Ranking minibinder variants against CLPT1

The target is the chloroplastic ATP-dependent Clp protease ATP-binding subunit CLPT1 of Arabidopsis thaliana.

Target sequence: STVLNVPIAQPENGSSDKIPKWSARAIKSLAMGELEARKLKYPSTGTEAILMGILVEGTSTVAKFLRGNGVTLFKVRDETLSLLGKSDMYFFSPEHPPLTEPAQKAIAWAIDEKNKSDVDGELTTAYLLLGVWSQKDSAGRQILEKLGFNEDKAKEVEKSMNEDVDLSFKKQGQ

Starting minibinder: MSKRERILAAGDEFYAGFTGLTPEEYRLVARFLERFRKEFGGEEAEDELNLGFILSLREQRPEDYEAYRPEYEAIERRLEARL

All structures and binding effects described here are computed predictions, and none is measured.

Problem, step 1. Does the variant with R31E, in binder helix 2, retain less predicted affinity than the starting design?

Solution. No, it holds more. The start has no reliably modelled pose, whereas E31 hydrogen-bonds to target H96. That bond may help, but E31 also lies near the like-charged target E95, so the contacts explain the gain only partly. This variant becomes the reference, the best design so far.

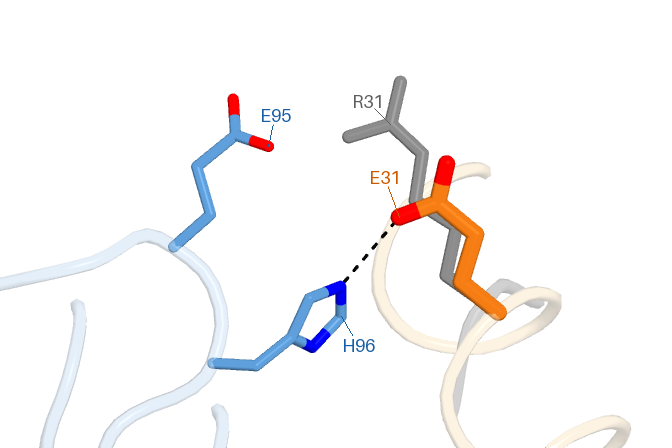
R31E beside target E95 and H96, with the old side chain gray, the new one orange and target residues blue. Dashes in these pictures mark polar contacts in a single prediction; the text counts only contacts that most of the models share.

Problem, step 2. Can the loop mutation G17D be regarded as beneficial for predicted binding?

Solution. No, it is inconsequential. G17 only grazes target K28 and M32, while D17 packs against K28 and forms a salt bridge with it. However, the pose shifts and binder F14 and F18 lose contacts with that lysine, possibly cancelling the benefit. The reference keeps G17.

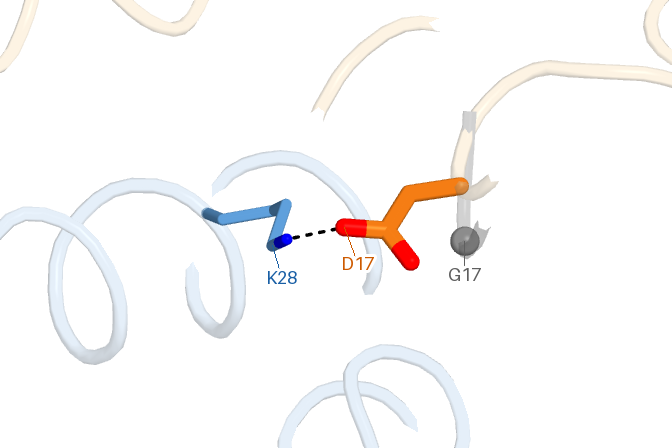
G17D beside target K28.

Problem, step 3. Where does F32Y, in helix 2, stand relative to the reference in predicted binding?

Solution. Far behind. F32 rests against target L30, A31 and E34, but the tyrosine variant has no dependable pose. The added hydroxyl may be hard to accommodate against this largely nonpolar patch. F32 stays.

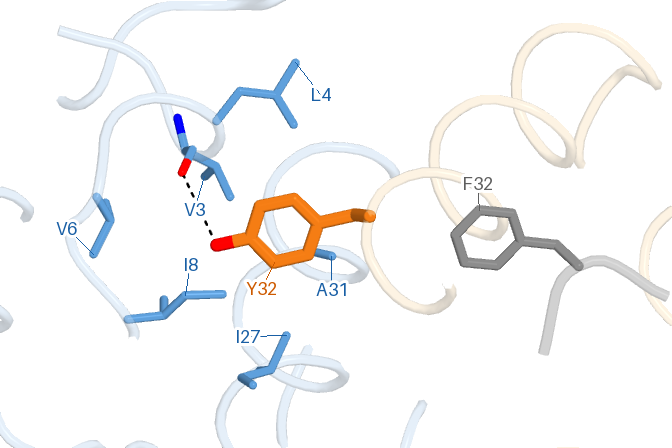
F32Y, with the old binder laid onto the new pose, near target V3, L4, V6, I8, I27 and A31.

Problem, step 4. Do V29Y and E31G, both in helix 2, make a better or a worse predicted binder?

Solution. A far worse one. In the reference, V29 packs against target M32 and E31 bonds to target H96; the variant cannot be placed with confidence. Tyrosine may crowd the interface and glycine may loosen the helix, but their effects cannot be separated. Neither is kept.

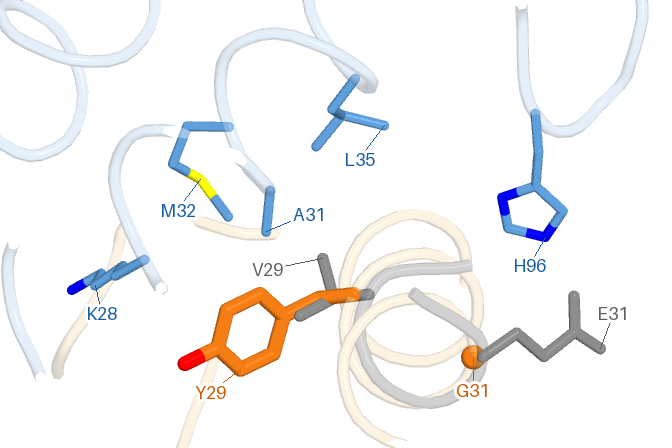
V29Y and E31G with target K28, A31, M32, L35 and H96.

Problem, step 5. What happens to predicted affinity when E46L is introduced into helix 3?

Solution. It holds about steady. E46 has no lasting target contact, and L46 only brushes target V6 and I27. The pose shifts, with binder F14 trading target R25 for I27, and gains and losses appear to balance. The reference is unchanged.

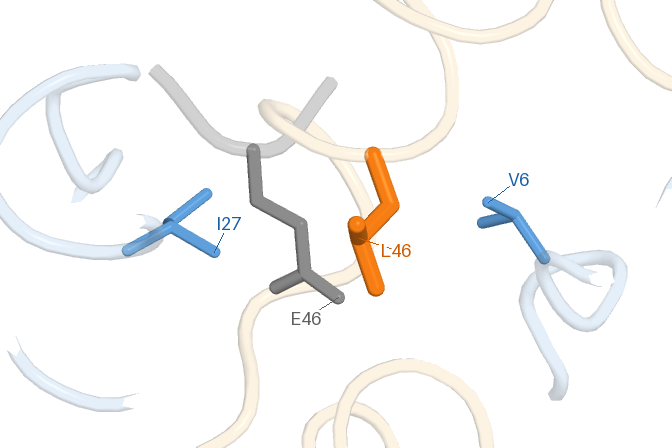
E46L near target V6 and I27, with the old binder laid onto the new pose.

Problem, step 6. For E46Q, at the same position, what is the direction of any change in predicted binding?

Solution. Sharply upward. Where E46 makes no steady contact, Q46 just reaches target I27. The pose shifts: binder F14 moves from target R25 to I27, binder V29 moves from target M32 to L35, and binder L28 gains target R38. Losing the charge cannot be the whole reason, since leucine loses it too, and so faint a contact does not explain so large a gain. E46Q joins the reference.

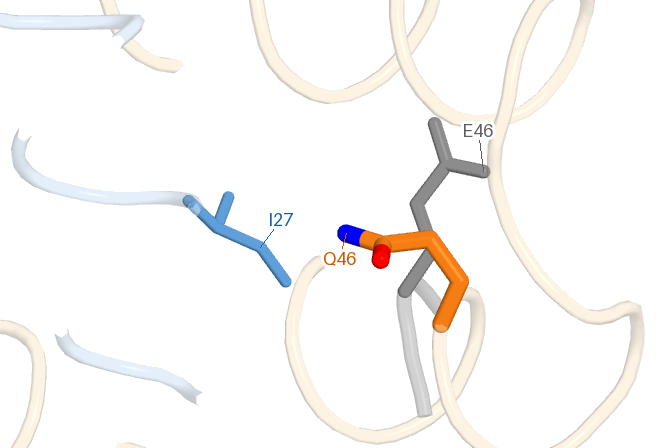
E46Q near target I27, with the old binder laid onto the new pose.

Problem, step 7. Does the variant with F18V in a loop and E24S in helix 2 retain less predicted affinity than the reference?

Solution. Yes, far less. F18 lies against target K28, A31 and M32, and E24 forms a salt bridge with target R38, although it also sits near target E95. Neither shorter replacement keeps a steady contact. Either loss could matter, and both mutations are dropped.

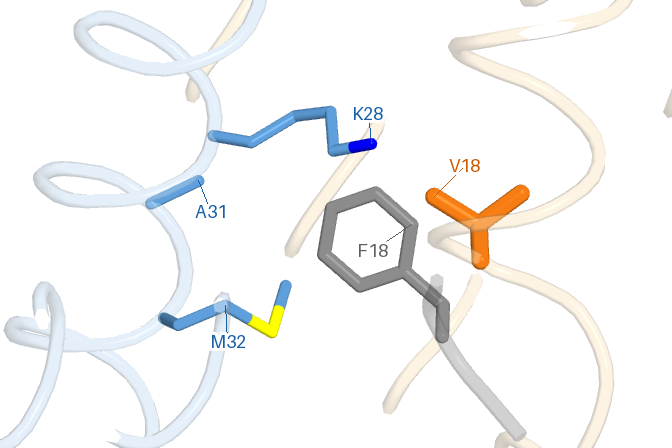
F18V with target K28, A31 and M32.

Problem, step 8. Can L28Y in helix 2, together with G42M in a loop, be regarded as beneficial for predicted binding?

Solution. No, the pair is strongly detrimental. L28 packs against target L35, R38, E95 and H96. Y28 keeps these and adds hydrogen bonds to target E34 and the E95 backbone. M42 meets target K21, whereas G42 only skims target I19. Yet binder F14 loses its hold on target I27 and K28, which may outweigh the additions. Neither mutation can be blamed alone, and neither is kept.

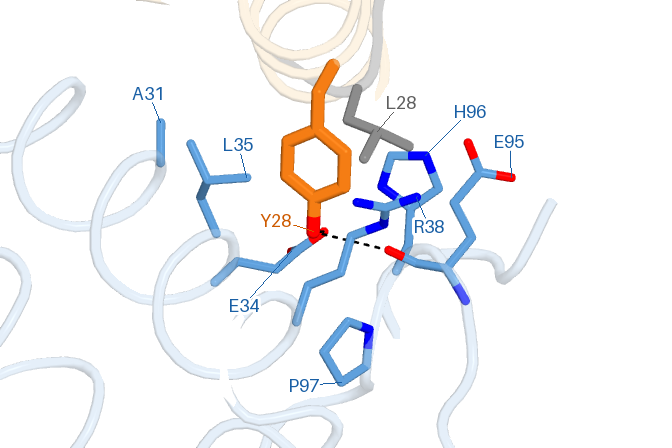
L28Y with target E34, L35, R38, E95 and H96.

Problem, step 9. Where does the variant with F18M in the loop and E31Q in helix 2 stand in predicted binding?

Solution. Ahead of the reference. M18 keeps target K28 and M32 but gives up A31. Q31 preserves the hydrogen bond to target H96, adds packing there and removes a negative charge near target E95. The backbone of binder A16 also bonds to target K28. Relief of repulsion is a plausible cause, though neither mutation is tested alone. Both are carried forward.

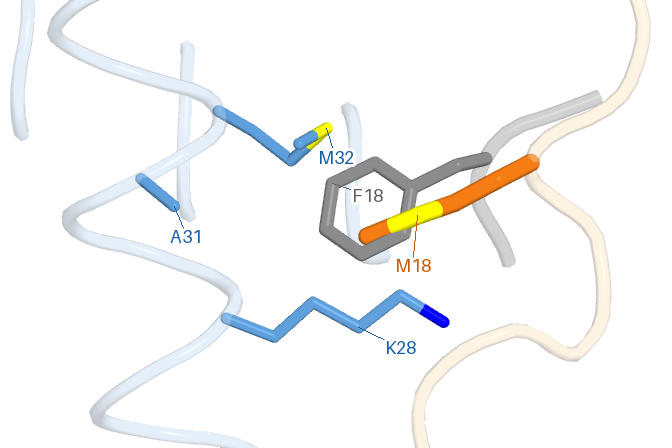
F18M with target K28, A31 and M32.

Problem, step 10. Does E39A, in helix 2, make a better or a worse predicted binder?

Solution. Neither; it stays comparable. Alanine packs against target L4 as glutamate does, suggesting that this contact does not need the carboxylate. The reference retains E39.

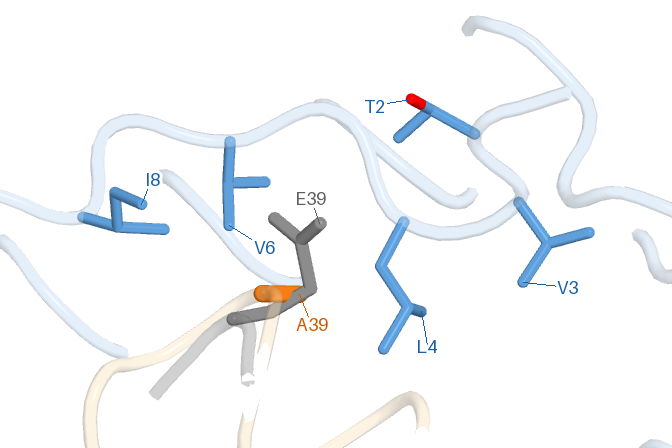
E39A with target T2, V3, L4, V6 and I8.

Problem, step 11. What happens to predicted affinity when E25Y is introduced into helix 2?

Solution. It falls. E25 touches target L35, and Y25 extends to target R38 and K39 as well. Meanwhile binder E24 and L28 lose their salt bridge and packing with R38, and binder L21 loses target L35. The ring seems to displace more useful contacts than it supplies. E25 stays.

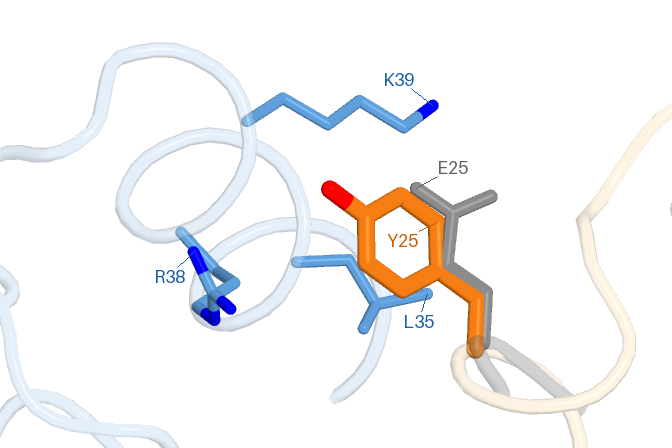
E25Y with target L35, R38 and K39.

Problem, step 12. For E25D with Q31R, both in helix 2, what is the direction of any change in predicted binding?

Solution. There is no clear change. D25 still packs against target L35, while R31 exchanges the contacts with target H96 for a salt bridge to target E95. Arginine, the starting residue, thus appears tolerable in this background. Neither mutation is adopted.

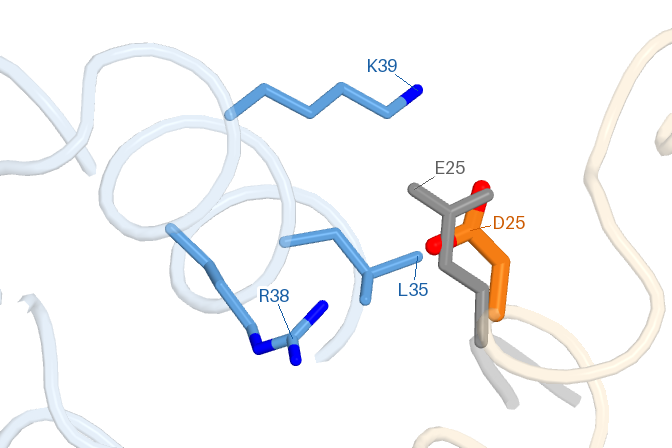
E25D with target L35, R38 and K39.

Problem, step 13. Does the variant with E25D alone retain less predicted affinity than the reference?

Solution. No, it retains about the same. Either acid reaches target L35, and small rearrangements elsewhere have little net effect. Comparison with step 12 suggests that Q31R is also roughly neutral there. The reference stands.

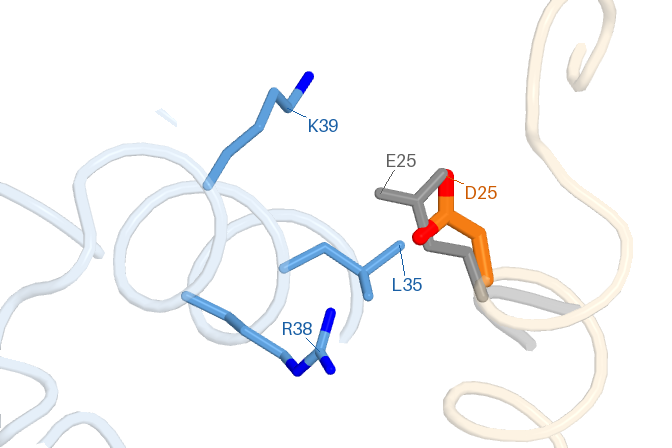
E25D beside target L35, R38 and K39.

Problem, step 14. Can E25Y with V29F, both in helix 2, be regarded as beneficial for predicted binding?

Solution. No, the pair is detrimental. Both original residues pack against target L35. F29 spreads over target K28, A31, M32 and L35, while Y25 moves to target R38 and K39. Binder F14, A16 and L21 each lose a contact, perhaps through crowding. E25Y is already unfavorable alone, and V29F does not rescue it. Both are discarded.

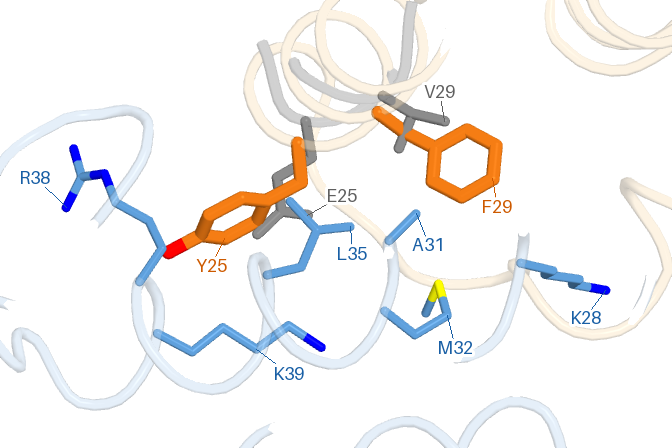
V29F and E25Y with target K28, A31, M32, L35, R38 and K39.

Problem, step 15. Where does L28Q, in helix 2, stand relative to the reference in predicted binding?

Solution. Far behind. L28 nestles among target L35, R38, E95 and H96, and with glutamine no convincing pose emerges. Although several of those neighbors are polar, leucine probably packs against their carbon atoms, a role that suits an amide poorly. L28 stays.

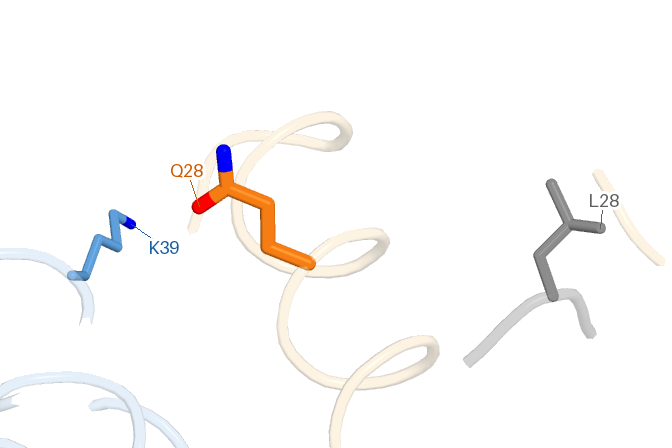
L28Q near target K39, with the old binder laid onto the new pose.

The best design overall is the reference from step 9, which differs from the start by F18M, R31Q and E46Q. It ranks far above the start in predicted binding, and its interface is modelled with confidence.

Final sequence: MSKRERILAAGDEFYAGMTGLTPEEYRLVAQFLERFRKEFGGEEAQDELNLGFILSLREQRPEDYEAYRPEYEAIERRLEARL

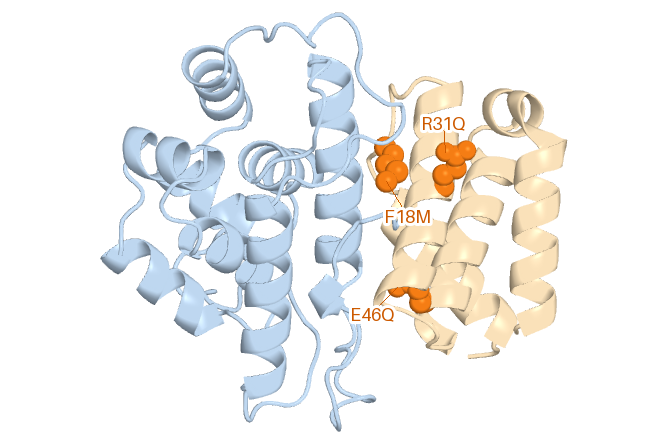
The final complex, with the target pale blue, the binder pale orange and side chains that differ from the start as orange spheres.

The predictions favor an interface carried by binder helix 2, with nonpolar side chains at its center. Binder L28 and V29 meet target L35, F32 covers target L30 and A31, F36 meets target W22 and I27, and F40 reaches target W22, I107 and I111. Single mutations support leucine at 28 and phenylalanine at 32, while the roles of 36 and 40 rest on modelled contacts alone. Alongside, binder F14 and M18 pack around target K28, which also bonds to the binder backbone.

Around that center, the favored design is polar. Binder E24 pairs with target R38, R27 with target E95, and R35 with target E34, while binder Q31 and R35 bond to target H96. Binder position 25 accepts either acid, 39 tolerates alanine, and 46 favors glutamine over glutamate or leucine for unclear reasons.

The predictions argue against glutamine at binder position 28, tyrosine at 25 or 32, and shortening 18 and 24 together. Aromatic rings at 28 or 29 also fare poorly, though they appear only in paired mutations. A larger side chain's new contacts are best weighed against those its neighbors lose.